User: The target is a DUF4269 domain-containing protein from a Bacteroidota bacterium, and the binder is a nanobody.

Target: MKQWRDLSYLPEGDEKQRDVYAAIQDSMLLKLLAAFDPILVGTYPIGIYLEESDIDIICQFFRIDHYGSVVLNSFSHLPDFEIKTKMIRGVESMIARFRFDGFKFEIFGQHTAVEEQYAYRHMVIEDMILSGRGEGFRKEVLILKEKGLSTEEAFALLLGIDGDPYENLLKFGT

Starting nanobody: DVQLQASGGGSVQAGGSLRLSCVASQNLSDDTEMGWYRQVPGSQRERVALIFRTLTSYAGSVEGRFTISRDNAKNSIYLQMNNLKPEDSAVYYCRAVSQRDYWGQGTQVTVSS

Predicted structure:
């Protein structure tokens, strides 16, 4: 089982993954958000990123205003900073965005434990599928993403998964 | 669409005070980030203050002198500017971050030495 909280796989990856590692370390993000169980998710960890892909971090909060205070104090001085709350699939979510080291960061928080959040679960199952299907499948995913499909839409299309990709990809292999 | 109307600018001597107002055309909840930015011709727009829920943040150059506040009943935010300096002279814009960015038309603040 890969330990996703250990970022040591990034320096061993390609040049972009090394740059992502450096940006995360230089931002102090994992230390500043330590109380909220921060974890890197999305496409950089599993090697299906596009050139303009965001650095996606998910967090768990218990008190949304406390979490918001830490996010503001830590990042609100950075370029293009914005923050909002939004209901996403029935869950109150706080989304902050900013630019740092040539990347756009997205910090996503919910009261849900990070390993139960959709982004983590999607990353885990997508990594499993990529490992099992090999480089040819990875290239097909990237081609579809370049054509404008989301990651989950691309996987769903290639795997023949009907309905809502966001929900139904999580059911693959169960 | 949200429309933002900024007002309250003017000319004042150094050490003086002004209060800026920004009125939104729609009711904006506490979950909407709002703020004040300023710009001198030829420079990039600088964030001055923001308010989000009960939380506030300020640029270091204005901390302790400026106070942002929100009145949801009036769909408004305010910027109380005290101990003004010539360096505070700029066009001040209000911003709301909702489905997208919304900007007011700006209000001029001029501080004489």
């Amino acid at each position: 089982m890969k330990q996703w909280r250990d970022l040591s796989y990034l320096p061993e990856g390609d040049e972009k993954q090394r740059d992502v590692y450096a940006a995360i370390q230089d931002s102090m993000l994992l230390k500043l958000l330590a109380a909220f169980d921060p974890i890197l998710v999305g496409t950089y960890p599993i090697g299906i990123y596009l050139e303009e892909s965001d650095i996606d971090i998910i967090c768990q909060f218990f008190r949304i205003d406390h979490y918001g205070s830490v996010v503001l104090n830590s990042f609100s001085h950075l370029p293009d900073f914005e923050i909002k709350t939004k209901m996403i699939r029935g869950v109150e979510s706080m989304i902050a965005r900013f630019r740092f080291d040539g990347f756009k960061f997205e910090i996503f928080g919910q009261h849900t434990a990070v390993e139960e959040q959709y982004a983590y679960r999607h990353m885990v199952i997508e990594d499993m599928i990529l490992s099992g299907r090999g480089e040819g499948f990875r290239k097909e995913v990237l081609i579809l993403k370049e054509k404008g499909l989301s990651t989950e839409e691309a996987f769903a299309l290639l795997l023949g998964i009907d309905g809502d990709p966001y929900e139904n990809l999580l059911k693959f292999g169960t | 669409d949200v429309q933002l109307q900024a007002s309250g600018g003017g000319s004042v001597q150094a050490g003086g005070s002004l209060r800026l107002s920004c009125v939104a055309s729609q009711n904006l909840s506490d979950d909407t980030e709002m703020g004040w930015y300023r710009q001198v011709p030829g420079s990039q727009r600088e964030r001055v203050a923001l308010i989000f829920r009960t939380l506030t943040s300020y640029a270091g150059s204005v901390e302790g002198r400026f106070t942002i506040s929100r009145d949801n009943a009036k769909n408004s935010i305010y910027l109380q500017m005290n101990n003004l300096k010539p360096e505070d002279s700029a066009v001040y814009y209000c911003r709301a971050v909702s489905q997208r960015d919304y900007w007011g038309q700006g209000t001029q603040v001029t501080v004489s030495s």

Where is the site?

Model: It spans a target helix bearing D65 and L72, loop residues S76 and F81, and strand residues including E82 to T85. Numbering is sequential along each chain, not an antibody scheme. All structures and binding outcomes here are computed, not measured.

User: With the starting nanobody as the baseline, what does D31->Y/S98->G do?

Model: D31 in CDR1 rests against target T85 and hydrogen-bonds to it, while S98 in CDR3 grazes target K84. The predicted effect is strongly negative, with no reliable binding arrangement. Tyrosine may be too bulky beside T85, but neither mutation is isolated.

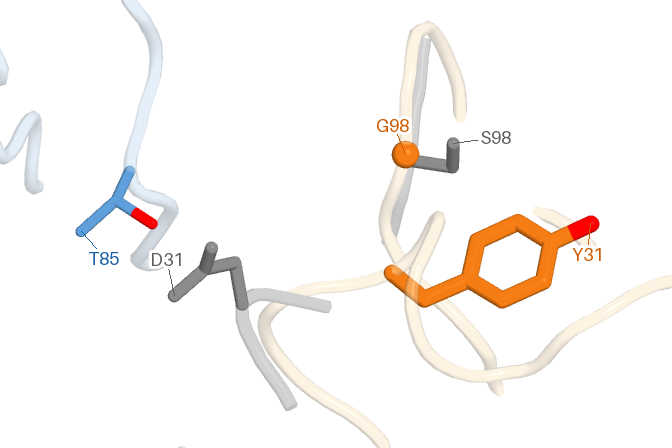
D31->Y/S98->G overlaid on the baseline pose near T85, with old side chains gray, new ones orange and target residues blue. Only one of the repeated predictions is pictured each time, with dashes for its possible hydrogen bonds; a bond that most other predictions lack is treated as absent in the text.

User: And E33->V/R95->I?

Model: E33 and R95 hydrogen-bond to the target backbone at I83 and F81, respectively. This design is predicted to bind far worse and cannot be placed with confidence. Neither new side chain can hydrogen-bond, a plausible cause.

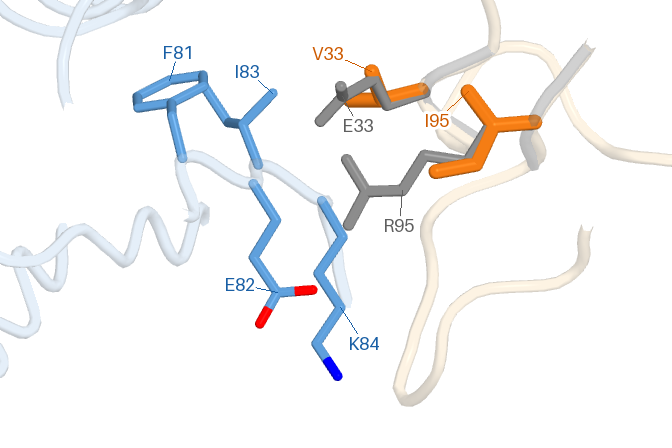
E33->V/R95->I overlaid on the baseline pose beside target F81 to K84.

User: What about R53->Y/S98->T?

Model: R53 in CDR2 forms a salt bridge with target D65, and S98 brushes target K84. The result is a large predicted loss, with an uncertain pose. Removing the positive charge may be responsible, though threonine could contribute.

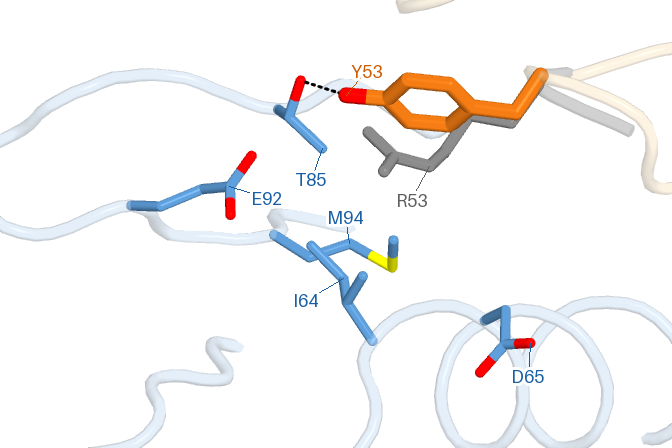
R53->Y near target I64, D65 and E92.

User: How does E33->W/F52->V fare?

Model: E33 bonds to the backbone of target I83, and F52 lies against target I83, K84 and M94. The design comes out far behind in the prediction. No dependable pose emerges; tryptophan may crowd the strand, or valine may cover too little of it.

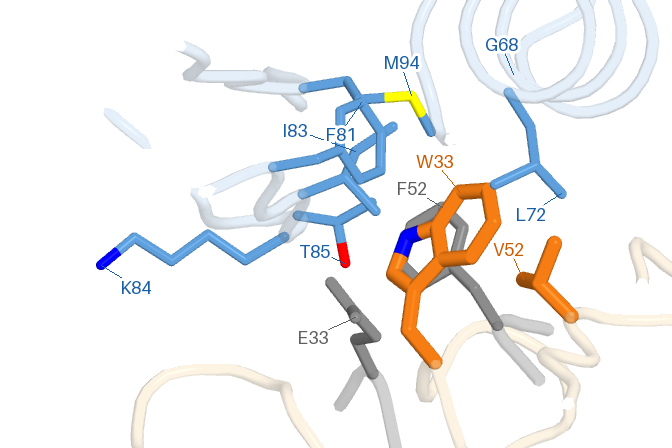
E33->W/F52->V near target I83, K84 and M94.

User: What does F52->I do?

Model: It replaces that same ring against target I83, K84 and M94. The mutation is predicted to strengthen binding and enters the baseline. I52 keeps I83 and K84 but loses M94. Meanwhile, binder D31 gains a backbone-to-backbone hydrogen bond with target T85, which binder R53 now touches too. The smaller hydrophobic side chain may let the loops settle closer to the strand.

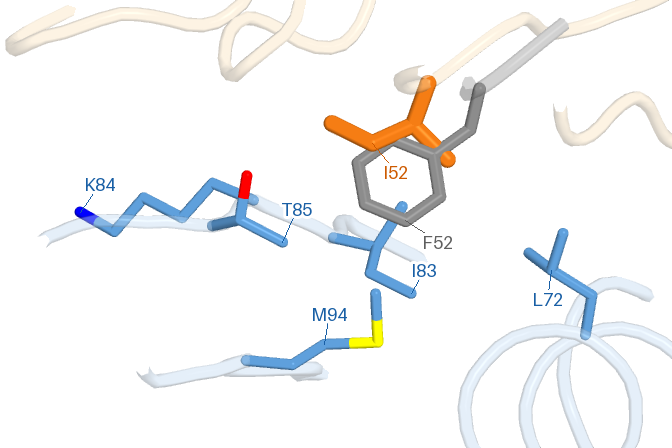
F52->I near target I83, K84, T85 and M94.

User: And E33->Q/L55->I?

Model: E33 bonds to target I83, while L55 sits on the target helix at G68, S69 and L72. The predicted loss is large. Q33 keeps its predecessor's contacts, but I55 trades L72 for target D65, and binder S57 replaces binder L50 against L72. Poorer hydrophobic cover of L72 could matter, as could losing the charge of E33.

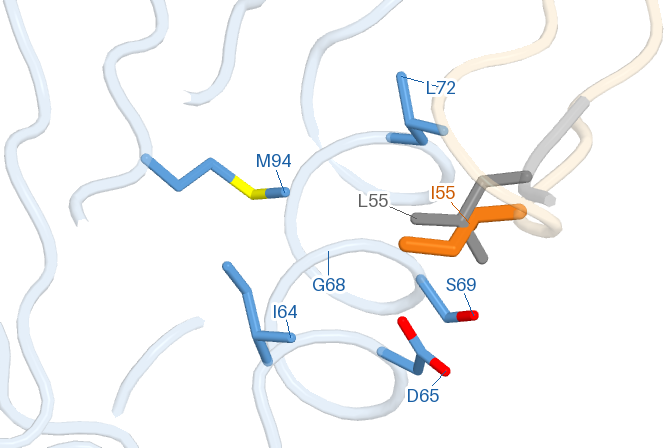
L55->I beside target D65, G68, S69 and L72.

User: What happens with Q99->D/D101->S?

Model: In CDR3, Q99 has no lasting target contact, and D101 lies near the similarly negative target E82. This design comes out ahead in the prediction and becomes the baseline. S101 hydrogen-bonds to E82, while D99 finds no steady partner. Relief of charge repulsion is the likely reason, although the mutations are not separated.

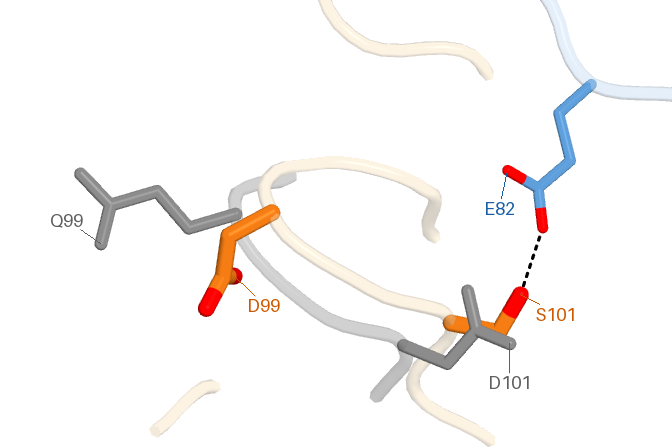
Q99->D/D101->S with target E82.

User: How about I52->F/T54->S?

Model: In this baseline, I52 rests on target I83 and T54 skims target D65. The predicted effect is negative. The restored phenylalanine also reaches target K84, T85 and M94, and S54 still skims D65. Binder R53 gains a hydrogen bond to T85 but leaves target I64. The ring may displace its neighbours, so broader contact need not mean a better fit.

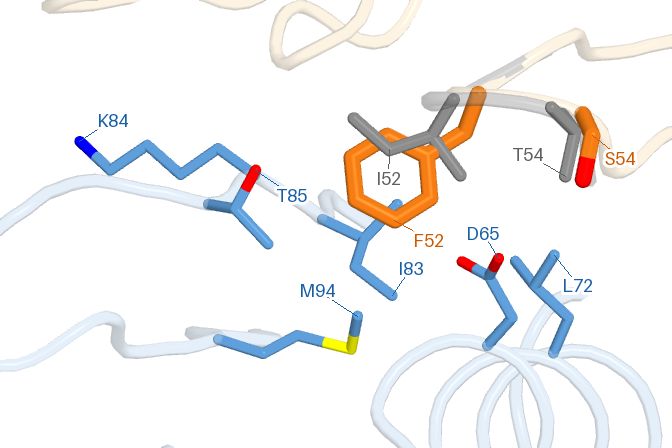
I52->F/T54->S near target D65, I83 and M94.

User: And T54->R/L55->Y?

Model: T54 lightly meets target D65, while L55 covers target D65, G68, S69 and L72. The pair is predicted to weaken binding greatly, leaving no trustworthy pose. These larger side chains may not fit against the helix.

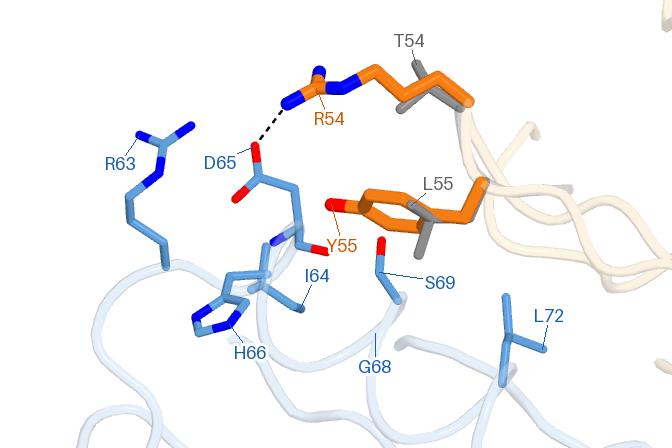
T54->R/L55->Y beside target D65, G68, S69 and L72.

User: What does T32->I/S98->G do?

Model: T32 has no steady target partner, and S98 just reaches target K84. There is a predicted gain, so both mutations join the baseline. Neither new residue holds a target contact, so contacts do not explain it. Since S98->G is tolerated here, D31->Y becomes the likelier cause of the first design's loss.

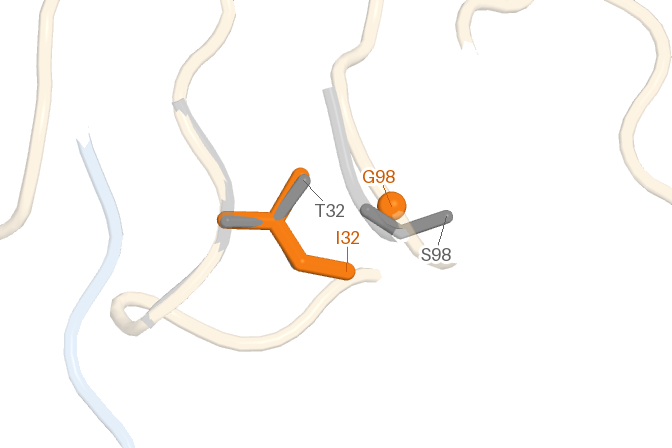
T32->I/S98->G, with no target residue near enough to draw.

User: What about L50->K/L55->V?

Model: L50 nestles against target L72 and F81, and L55 lies along the target helix. The design is predicted to bind much worse, and its placement is unresolved. Lysine probably brings charge into a hydrophobic patch, while valine may fall short of the helix.

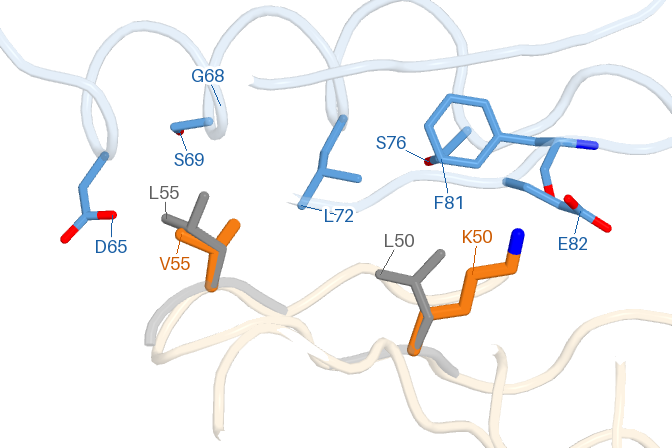
L50->K/L55->V overlaid on the baseline pose near target G68, L72 and F81.

User: And D31->E?

Model: D31 hydrogen-bonds to target T85 through both backbone and side chain. The mutation comes out behind in the prediction. E31 retains backbone bonding but loses the side-chain bond and approaches target E92. The extra length seems to exchange a good polar contact for repulsion.

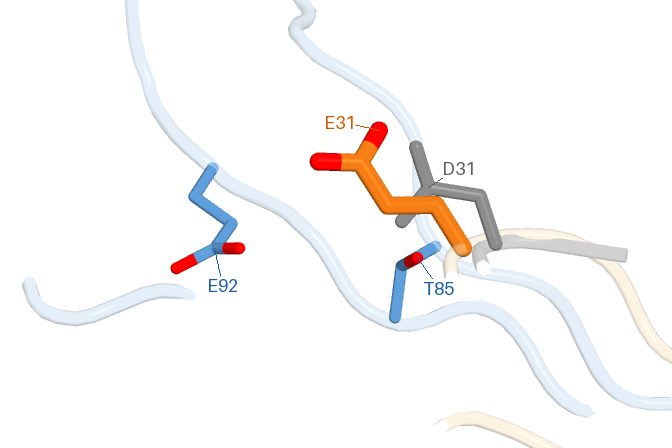
D31->E near target T85 and E92.

User: How does L55->I fare alone?

Model: L55 touches target D65, G68, S69 and L72. The predicted effect is negative. Isoleucine meets the same residues, so the contacts offer no explanation; branching nearer the backbone may fit less well. The larger loss with E33->Q/L55->I hints that glutamine has its own cost, though the baselines differ.

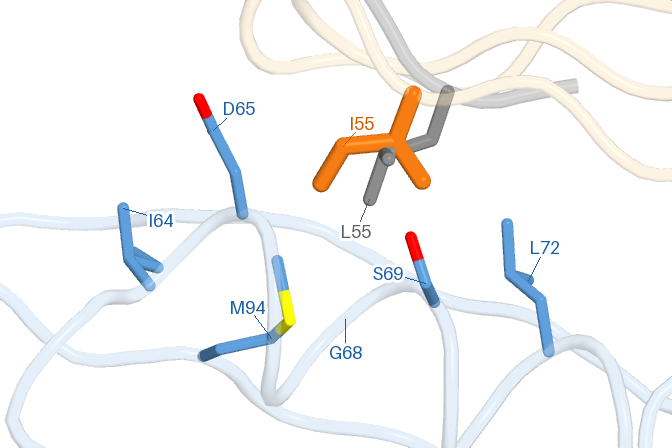
L55->I against target D65, G68, S69 and L72.

User: And L55->F?

Model: This replaces the same leucine on the target helix, and is predicted to weaken binding sharply. F55 reaches target I64 and M94 but leaves S69, and binder R53 loses its salt bridge to target D65. The ring's bulk probably disrupts that pairing.

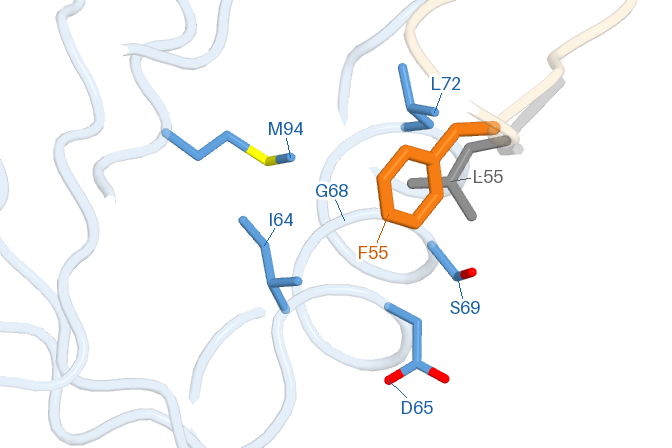
L55->F near target I64, D65, S69 and M94.

User: What happens with L50->Y/I52->A?

Model: L50 contacts target L72 and F81, and I52 contacts target I83 and K84. A large predicted loss follows, without a credible pose. Tyrosine may overfill its space, while alanine may leave a gap at the strand.

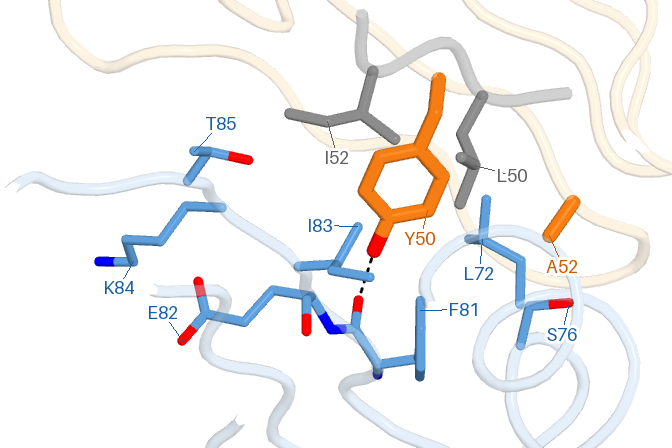
L50->Y/I52->A near target L72, F81, I83 and K84.

User: How about L50->V?

Model: L50 spans target L72 and F81. The design is predicted to bind far worse. Valine only grazes L72 and misses F81, although binder R95 gains a hydrogen bond to the F81 backbone. Leucine's reach appears to matter, beyond simply being hydrophobic.

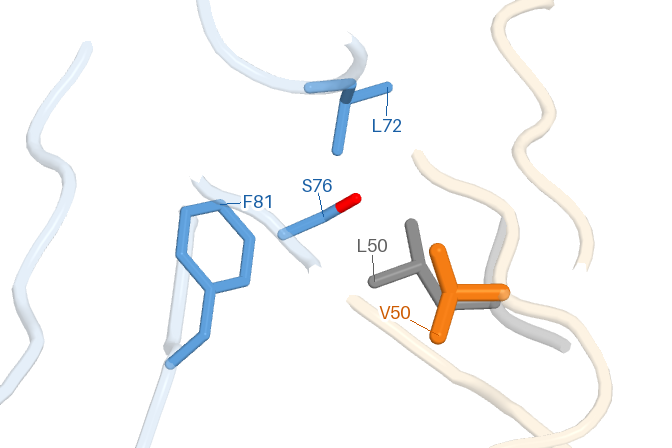
L50->V near target L72, S76 and F81.

User: And E33->I/R53->E?

Model: E33 bonds to the backbone of target I83, while R53 touches target I64 and forms salt bridges with target D65 and E92. The predicted effect is strongly negative, and no firm pose results. Glutamate would likely repel those acids, and isoleucine's side chain cannot hydrogen-bond, so either could contribute.

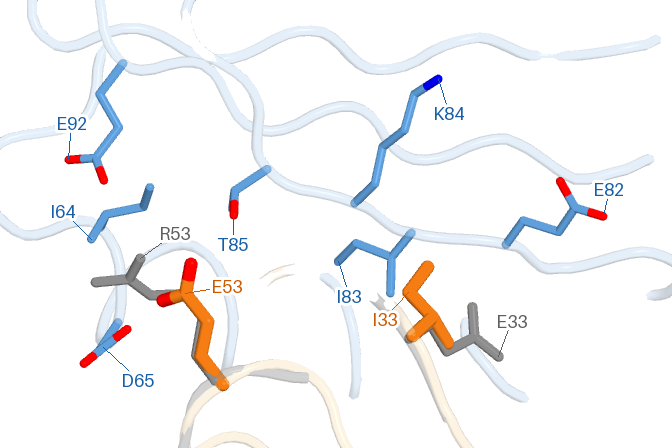
E33->I/R53->E overlaid on the baseline pose near target D65, I83 and E92.

User: Which design is best overall?

Model: The one carrying T32->I/F52->I/S98->G/Q99->D/D101->S. It is predicted to bind far better than the start, with a confidently modelled interface.

Its sequence: DVQLQASGGGSVQAGGSLRLSCVASQNLSDDIEMGWYRQVPGSQRERVALIIRTLTSYAGSVEGRFTISRDNAKNSIYLQMNNLKPEDSAVYYCRAVGDRSYWGQGTQVTVSS

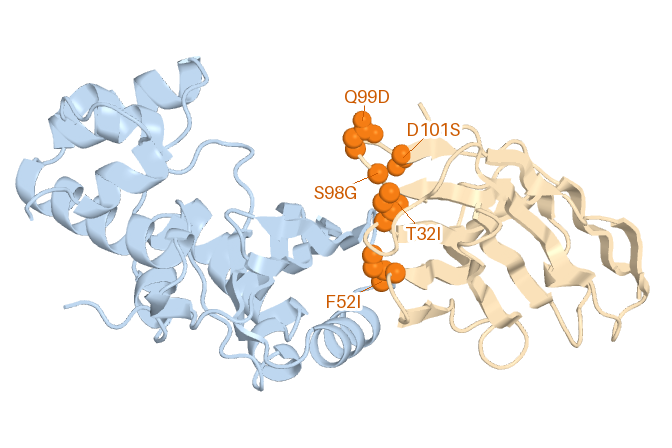
The whole final complex, with the target pale blue, the binder pale orange and mutated side chains as orange spheres.

User: What does this target want from a binder?

Model: The predictions favor medium-sized aliphatic side chains in CDR2: L50 against target L72 and F81, I52 against target I83 and K84, and L55 along the helix.

Around them, they favor a polar rim: short D31 at target T85, E33 at the backbone of target I83, and positive R53 facing target D65 and E92. Near target E82, they prefer a neutral residue at binder position 101, tried only alongside Q99->D. In the final model, binder R95 forms a salt bridge with E82 and V97 leans on it, while the S101 bond is no longer seen. Binder R47 and S57 hydrogen-bond to target S76, but like V97 they are never varied.

The predictions argue against aromatic rings at these CDR2 positions, shortening L50, reshaping L55, lengthening D31, and placing acids beside the target's own. Every design replacing E33 also falls far behind, though always with a second mutation, so keeping it is the safer choice.